The nanobody in this study covered a largely helical surface of a glutaredoxin from Bacteroidota. One helix presented a tyrosine among polar and small side chains, and a second, near the end of the chain, lay alongside it.

Target sequence: MRTTENEILVYYNPEQNTARQVLAYARSLVSHVHEVEYHKTRFSTTIWRHILDMLGEPDPKSLLNKAHPFYREHLKGRDFNREDILNIIIRNPDIIRAPIAIRGKRAVFCENPTDILRLGAVAA

Starting nanobody: EVQLVESGGGLVQAGGSLRLSCAASGSISSIQDMGWYRQAPGKQRVVVASISSSGSALYSNSVKGRFTISRDNAKNTVYLQMNSLKPEDTAVYYCWLLDSSGDGYWGQGTQVTVSS

In silico complex, binder last:
Amino acid sequence: MRTTENEILVYYNPEQNTARQVLAYARSLVSHVHEVEYHKTRFSTTIWRHILDMLGEPDPKSLLNKAHPFYREHLKGRDFNREDILNIIIRNPDIIRAPIAIRGKRAVFCENPTDILRLGAVAA
Amino acid sequence: EVQLVESGGGLVQAGGSLRLSCAASGSISSIQDMGWYRQAPGKQRVVVASISSSGSALYSNSVKGRFTISRDNAKNTVYLQMNSLKPEDTAVYYCWLLDSSGDGYWGQGTQVTVSS
Repeated sequence: MRTTENEILVYYNPEQNTARQVLAYARSLVSHVHEVEYHKTRFSTTIWRHILDMLGEPDPKSLLNKAHPFYREHLKGRDFNREDILNIIIRNPDIIRAPIAIRGKRAVFCENPTDILRLGAVAA
Repeated sequence: EVQLVESGGGLVQAGGSLRLSCAASGSISSIQDMGWYRQAPGKQRVVVASISSSGSALYSNSVKGRFTISRDNAKNTVYLQMNSLKPEDTAVYYCWLLDSSGDGYWGQGTQVTVSS
């Protein structure tokens, strides 16, 4: 999965306050922001593997909110393979702890809204 | 309702310095972040630097070590100290702010021209 350099895709939970800040920053970097809410679009496992590669995150468990009740009840202290975690993310995207922004071939996990600014370094 | 006014731009020789200022006024509830962006002729606007309300700053790689962003929260003002200027720094510089509601605002821009 990728965008053009004139477009940023933001995959987010609209109920999180940080999502609005990430979107505002995205709009400051490009003219076209593709807003993808967690619950309105489901990515395939193939797309998630590509996103993890772009993030440099080989373990999808690193994206999860470990304080989330679903994580604490169903995942904490158990071994799951990579594919099981991806399927869990697809069915329960609320356990992702931060928005994900994609520009071109690059992705950023926006734990802070300013993390998206790493996508702003486009050489002339 | 929110207005951003940049100042401090101008013509300067390569190796020189300029200091940009941007004051926010109007119906501002709470400012979260402020920043500087620039747009060179025929190019898209790009981020230069950003600074949080607590003073944490981020810079593009092209300006690290040469530019310093700072802010005065009491005056709702952000500054950009630009040292060791190069011709490639020639651009219109825009102030940007993010309020606590998640809305972004732009200034009108100030021209910086660096001659060789």

Residues are numbered sequentially along each chain, without an antibody numbering scheme. Every structure and every verdict here came from computation, and none from measurement.

In the starting model, the binder's CDR1 residues Q32 and D33 hydrogen-bonded to target Q21 and Y25, respectively. In CDR3, W96 lay across target A24, Y25 and S28, L98 rested on Q21 and Y25, and the backbone of S101 bonded to R20. Framework residues Y37 and W106 met target S28, and V47 met L29 and L117, while L58 in CDR2 leaned on target T114. All mutations were made in the binder.

Round 1 tested S100E, and the variant was predicted to associate with the target about as readily as the starting design. The CDR3 serine had no steady contact, and the glutamate only grazed target Q21. The new charge apparently found no useful partner, and the mutation was not kept.

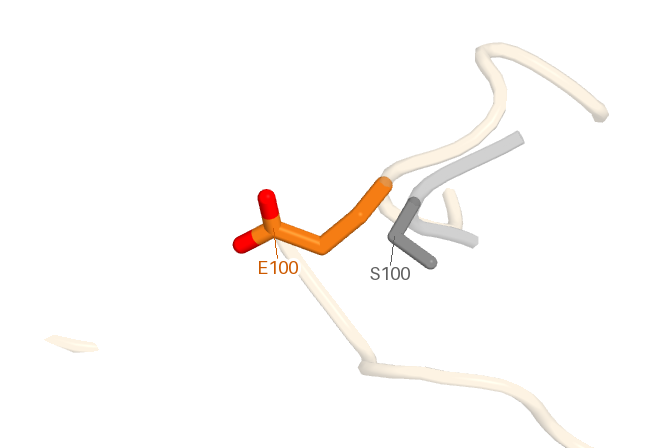
S100E, with the old side chain gray and the new one orange; target residues, blue in these close-ups, are too distant to be drawn here. Here and below, any dashes link polar atoms that lie close in one sampled model; the text counts only contacts that most of the models share.

With L58V in round 2, the target was expected to be held more tightly. The CDR2 leucine had packed against target T114, whereas the shorter valine only brushed T114 and L117. Lighter contact does not readily explain a gain, but this variant became the best design so far.

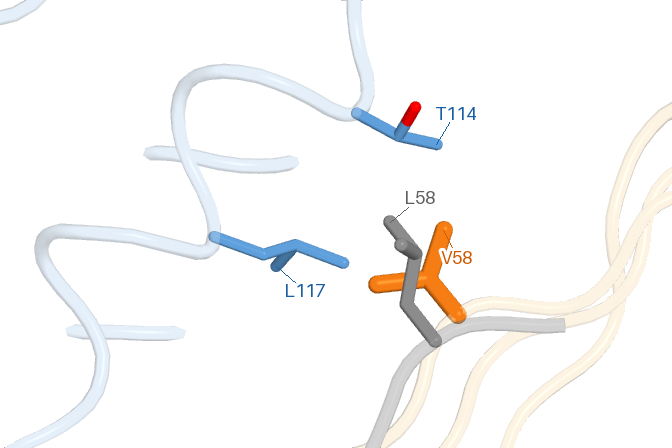
L58V beside target T114 and L117.

Carrying L98I in round 3, the binder was predicted to bind far worse than the best design so far. Leucine had covered target Q21 and Y25, while isoleucine met Q21 and A24 and left the tyrosine. Binder V47 also lost target L29, although V58 settled against T114. Isoleucine branches closer to the backbone than leucine does, so shape seemed to matter here even at equal size. Leucine stayed.

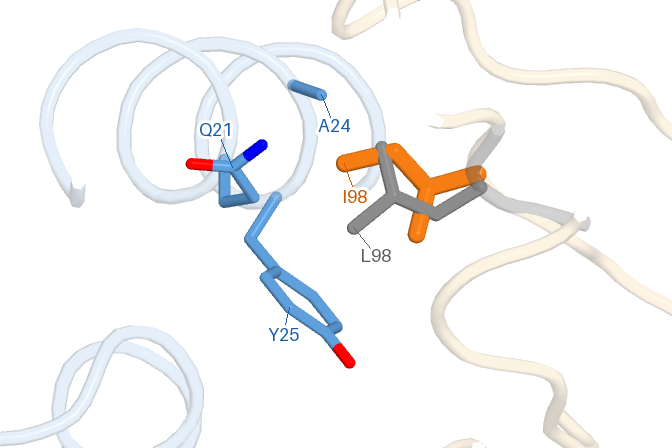
L98I with target Q21, A24 and Y25.

Round 4 combined S50V+V58F+S101Q, giving a variant computed to associate more readily than the best design so far. In CDR2, position 50 traded a hydrogen bond to target Y25 for packing against both Y25 and L117, and F58 lay against L117, which valine had only brushed. Q101 kept the backbone bond to target R20. Elsewhere, binder V47 lost L117 and W96 lost A24. Better nonpolar cover of the Y25 and L117 patch is a plausible explanation, though no mutation could be credited individually. All three were carried forward.

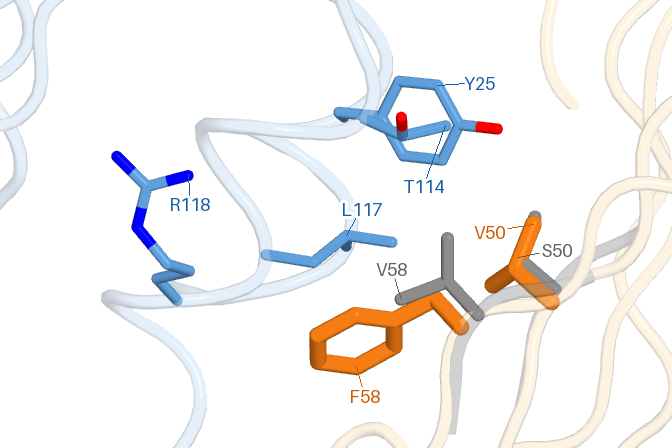
S50V and V58F among target Y25, T114, L117 and R118.

With D103K in round 5, the modelled hold on the target was about equally tight. Neither aspartate nor lysine made steady contact from this CDR3 position, which probably explains why even a charge reversal mattered little. Aspartate was retained.

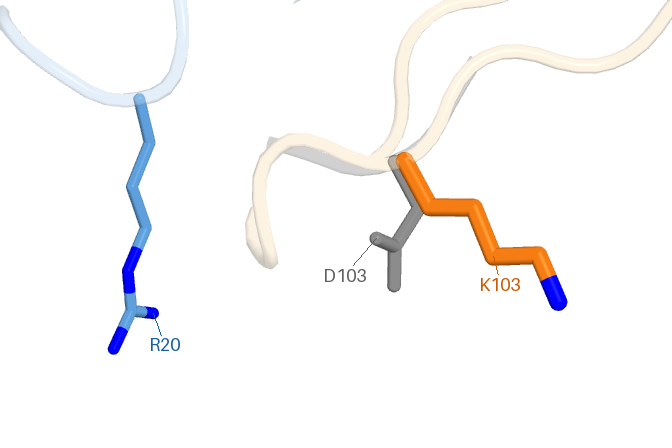
D103K near target R20.

Carrying D33S+S53N+S100L in round 6, the binder was expected to bind much like the best design so far. S33 preserved the hydrogen bond to target Y25 but not the aspartate's packing on it. Position 53 in CDR2 remained out of contact, and L100 only skimmed target R20 and Q21. Binder L98 gained A24, but it and Q32 stopped packing on Q21, and V50 slipped off Y25. A small hydrogen-bonding residue seemed tolerable at 33, at least in this company. None of the mutations was kept.

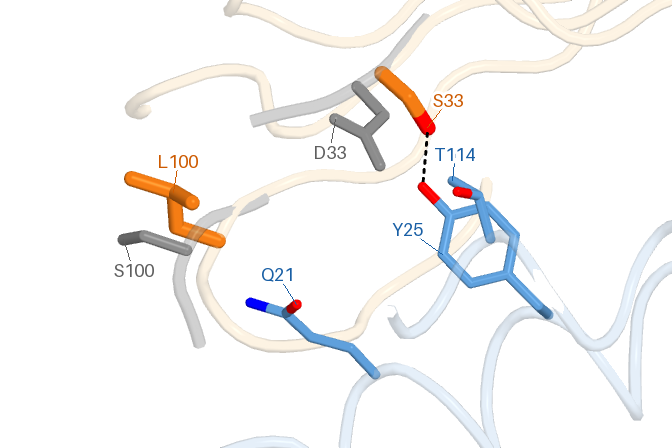
D33S and S100L with target Q21, Y25 and T114.

The Q32R+F58G+L98I variant of round 7 was predicted to associate far less readily than the best design so far, and it was discarded. It could not be placed reliably on the target, so its contacts were unknown. Previously, Q32 had bonded to target Q21, F58 had covered L117, and L98 had spanned Q21 and Y25. L98I had already fared badly alone, and glycine removed the ring at 58 entirely, but the share of each mutation could not be established.

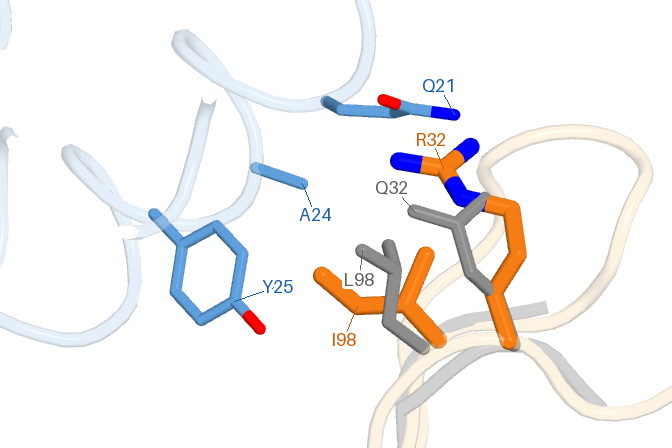
L98I and Q32R, laid onto the earlier design's pose, with target Q21, A24 and Y25.

With L98K in round 8, the target was expected to be held far more weakly. Lysine retained the leucine's contacts with target Q21 and Y25, added A24 and hydrogen-bonded to Q21, while binder Q32 lost its packing on Q21. The contacts alone did not account for so large a drop. A likely cost was the removal of water from a charged group in a sheltered position with no opposite charge to meet it. The mutation was dropped.

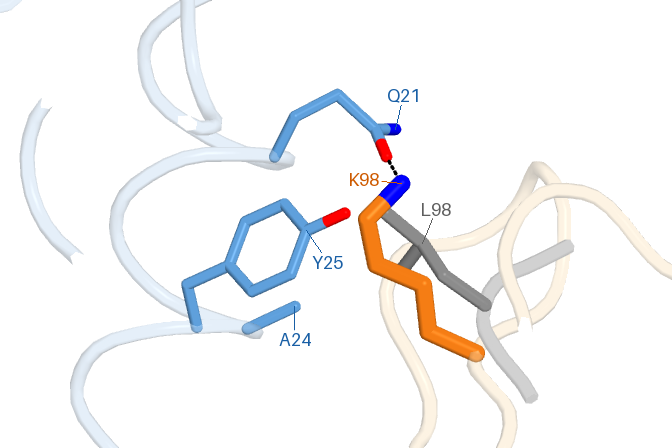
L98K against target Q21, A24 and Y25.

Carrying A57T+D99T in round 9, the binder was computed to bind better than the best design so far. Position 57 in CDR2 had no steady contact before or after, and T99 in CDR3 only grazed target Q21, which the aspartate had not engaged. The larger changes were nearby: binder W96 regained target A24, and the backbone of S100 bonded to Q21 as Q32 let go of it. This suggested an indirect benefit through a resettled CDR3, although the two mutations were never separated. Both were kept.

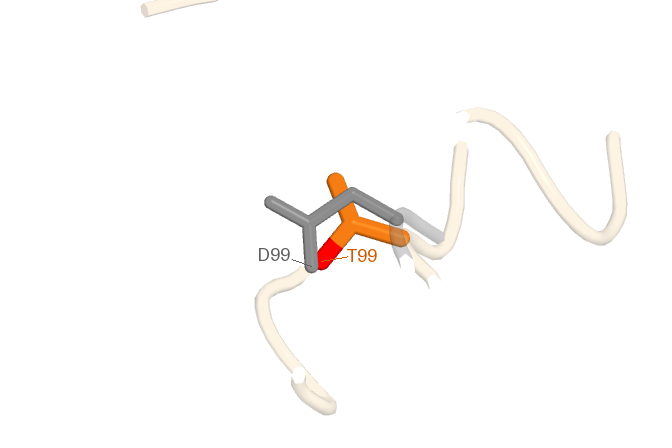
D99T, with no target residue close enough to be drawn.

Round 10 tested L98F, and the variant was predicted to associate less readily than the best design so far. Phenylalanine touched target A24 as well as the leucine's partners Q21 and Y25, but the backbone bond from binder S100 to Q21 disappeared. The rigid ring may have displaced the neighboring stretch of loop. It was not adopted.

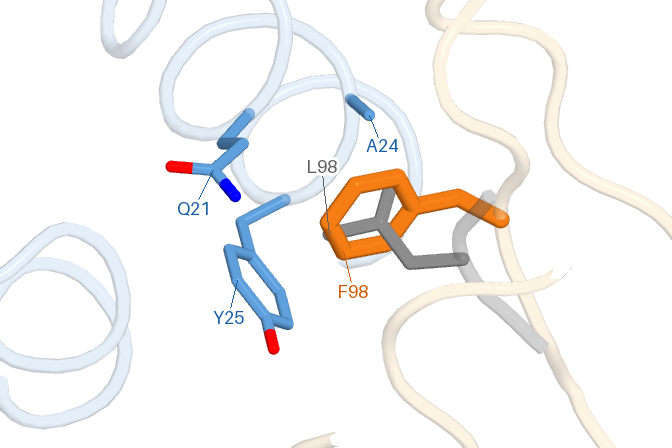
L98F with target Q21, A24 and Y25.

With L98M in round 11, the target was expected to be held about as tightly as before. Methionine kept target Q21 and Y25 and added A24, while binder W96 gave up A24. A flexible, uncharged chain close to leucine in size apparently suited the space, but it offered no advantage and leucine remained.

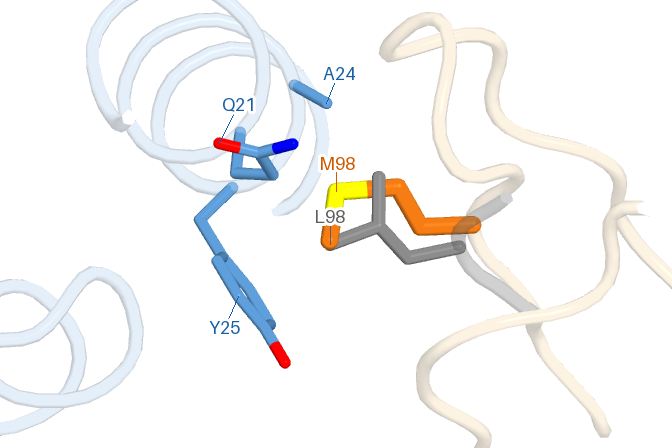
L98M beside target Q21, A24 and Y25.

Carrying L98Y+Q101E in round 12, the binder was predicted to bind worse than the best design so far. Tyrosine met target Q21 and A24 but lost the leucine's contact with Y25. E101 bonded to target R20, which Q101 by then only skimmed, but did so through its backbone rather than its charged group. Binder D33 gained a hydrogen bond to Q21, while W96 lost A24 and S100 lost its bond to Q21. The result echoed that of phenylalanine at 98, though a contribution from Q101E could not be excluded. Both were set aside.

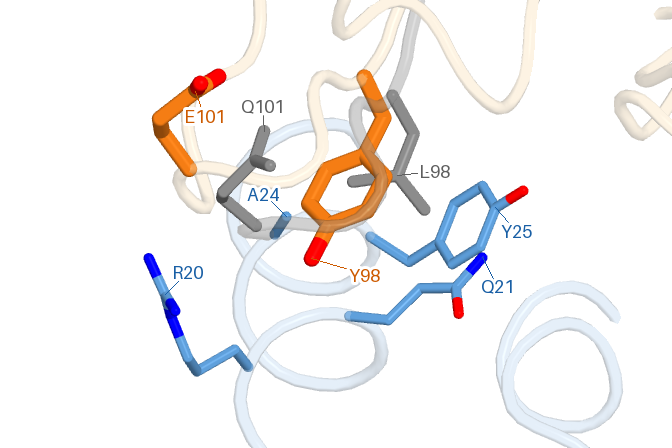
L98Y and Q101E with target R20, Q21, A24 and Y25.

The G102L variant of round 13 was computed to associate less readily than the best design so far. The CDR3 glycine had lightly touched target R20, Q21 and A24, and leucine packed against R20 and Q21. Contacts also appeared at the rim, where framework Q44 bonded to target N6 and R103, and binder F58 reached R118. At the center, however, V50 lost target Y25, W96 lost A24 and L98 lost Q21. The added bulk seemed to shift the binder, trading central contacts for peripheral ones, and glycine stayed.

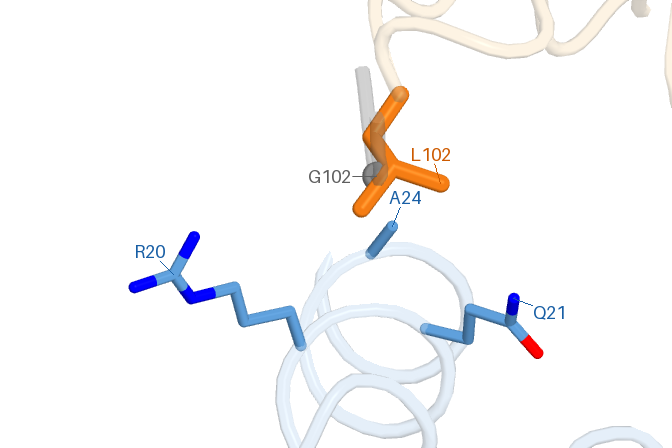
G102L next to target R20, Q21 and A24.

With F58D+D103N in round 14, the modelled hold on the target was far weaker, and the variant was rejected. No dependable pose emerged. F58 had covered target L117, while D103 had no steady contact and had already tolerated lysine. Suspicion therefore fell mainly on F58D, which put a small charged group where a ring had met a leucine, though it was not tested alone.

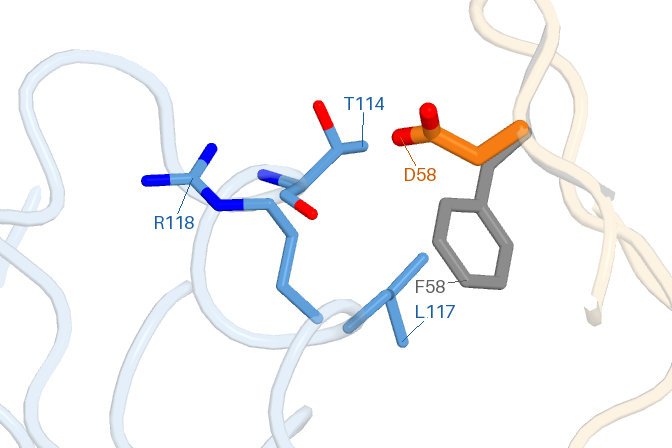
F58D, laid onto the earlier design's pose, near target T114, L117 and R118.

Carrying V50Y+W96I in round 15, the binder was expected to bind far worse than the best design so far, and its position on the target became uncertain. V50 had fitted against target Y25 and L117, and W96 had spanned A24, Y25 and S28. Tyrosine may have crowded the first site, or isoleucine may have left the second underfilled. Neither was kept.

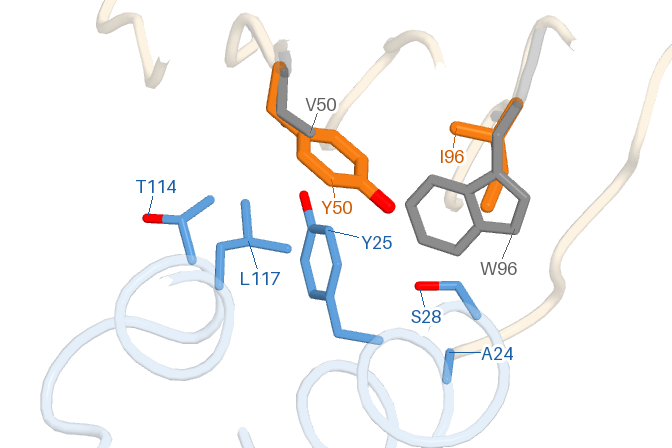
V50Y and W96I, laid onto the earlier design's pose, with target A24, Y25, S28, T114 and L117.

Round 16 tested D33L, and the variant was predicted to associate far less readily than the best design so far, with no trustworthy pose. Aspartate had both packed and hydrogen-bonded against target Y25. Leucine is similar in shape, but its side chain cannot form that bond. Together with the earlier tolerance of serine, this suggested that the tyrosine needed a polar partner here. Aspartate was retained.

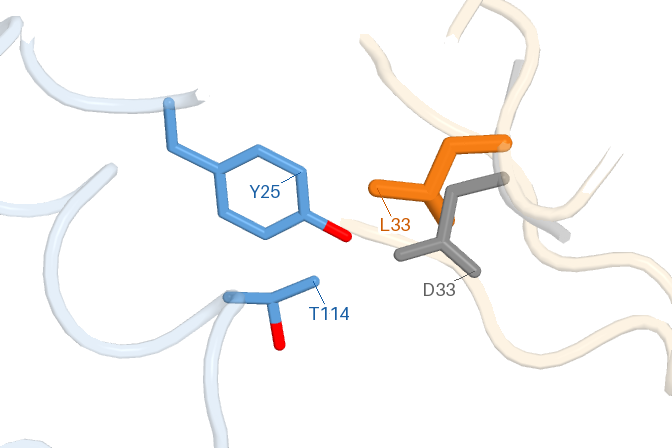
D33L with target Y25 and T114.

With D33L+L98Q+G102F in round 17, the target was expected to be held far more weakly. The binder took up a different pose. L33 left target Y25 for L29, Q98 left Q21 and Y25 to bond with the backbone of L29, and F102 lay on L29, V30 and S31 instead of near R20, Q21 and A24. These contacts belonged to a displaced binder and said little about the original sites. D33L alone had already been enough for a large predicted loss, and the set was discarded.

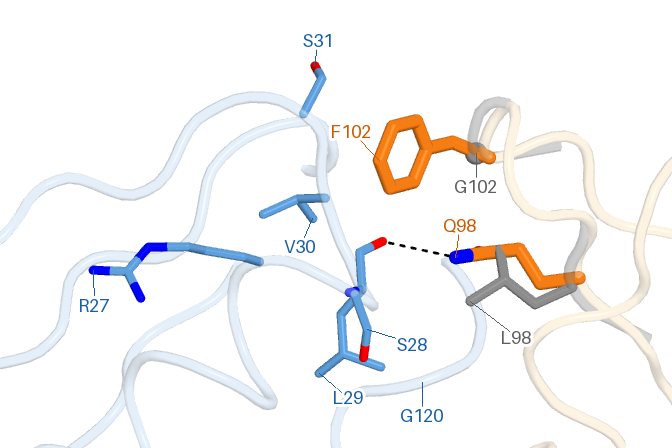
G102F and L98Q, with the old binder laid onto the new pose, beside target R27, S28, L29, V30, S31 and G120.

The best design overall was that of round 9, which differed from the start by S50V+A57T+L58F+D99T+S101Q. It was predicted to bind far better than the starting nanobody, with a confidently modelled interface.

Final nanobody: EVQLVESGGGLVQAGGSLRLSCAASGSISSIQDMGWYRQAPGKQRVVVAVISSSGSTFYSNSVKGRFTISRDNAKNTVYLQMNSLKPEDTAVYYCWLLTSQGDGYWGQGTQVTVSS

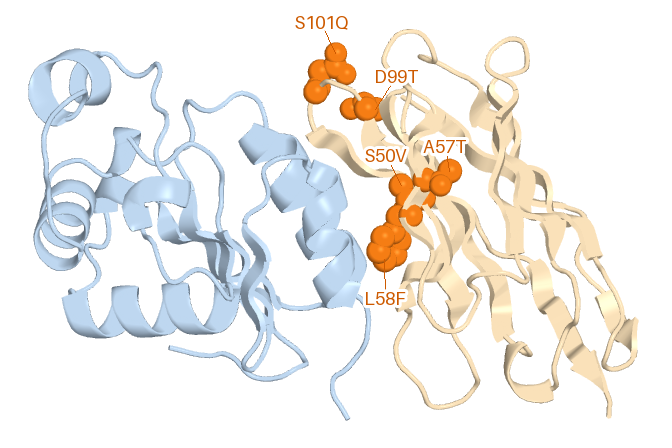
The whole final complex, with the target pale blue, the binder pale orange and the side chains that differ from the start shown as orange spheres.

The predictions favored a binder that surrounded target Y25, with a small hydrogen-bonding side chain at binder position 33, the broad ring of W96, and leucine or methionine at 98. They also favored nonpolar cover of target L117, supplied by V50 and F58 together. The CDR3 backbone at 100 engaged target Q21, and glycine at 102 appeared to leave room for close approach. Framework residues, never varied, completed the interface, with Y37 and W106 on target S28, V47 on L29 and G120, and Q44 on V122. Binder positions 53, 100 and 103 seemed tolerant of other side chains.

The predictions disfavored leucine at 33, bulk at 102, and lysine, isoleucine or an aromatic ring at 98. Less certainly, because the mutations came in groups, they argued against glycine or aspartate at 58 and against enlarging 50 while shrinking 96. On this surface, preserving the fit around target Y25 appeared to count for more than adding contacts.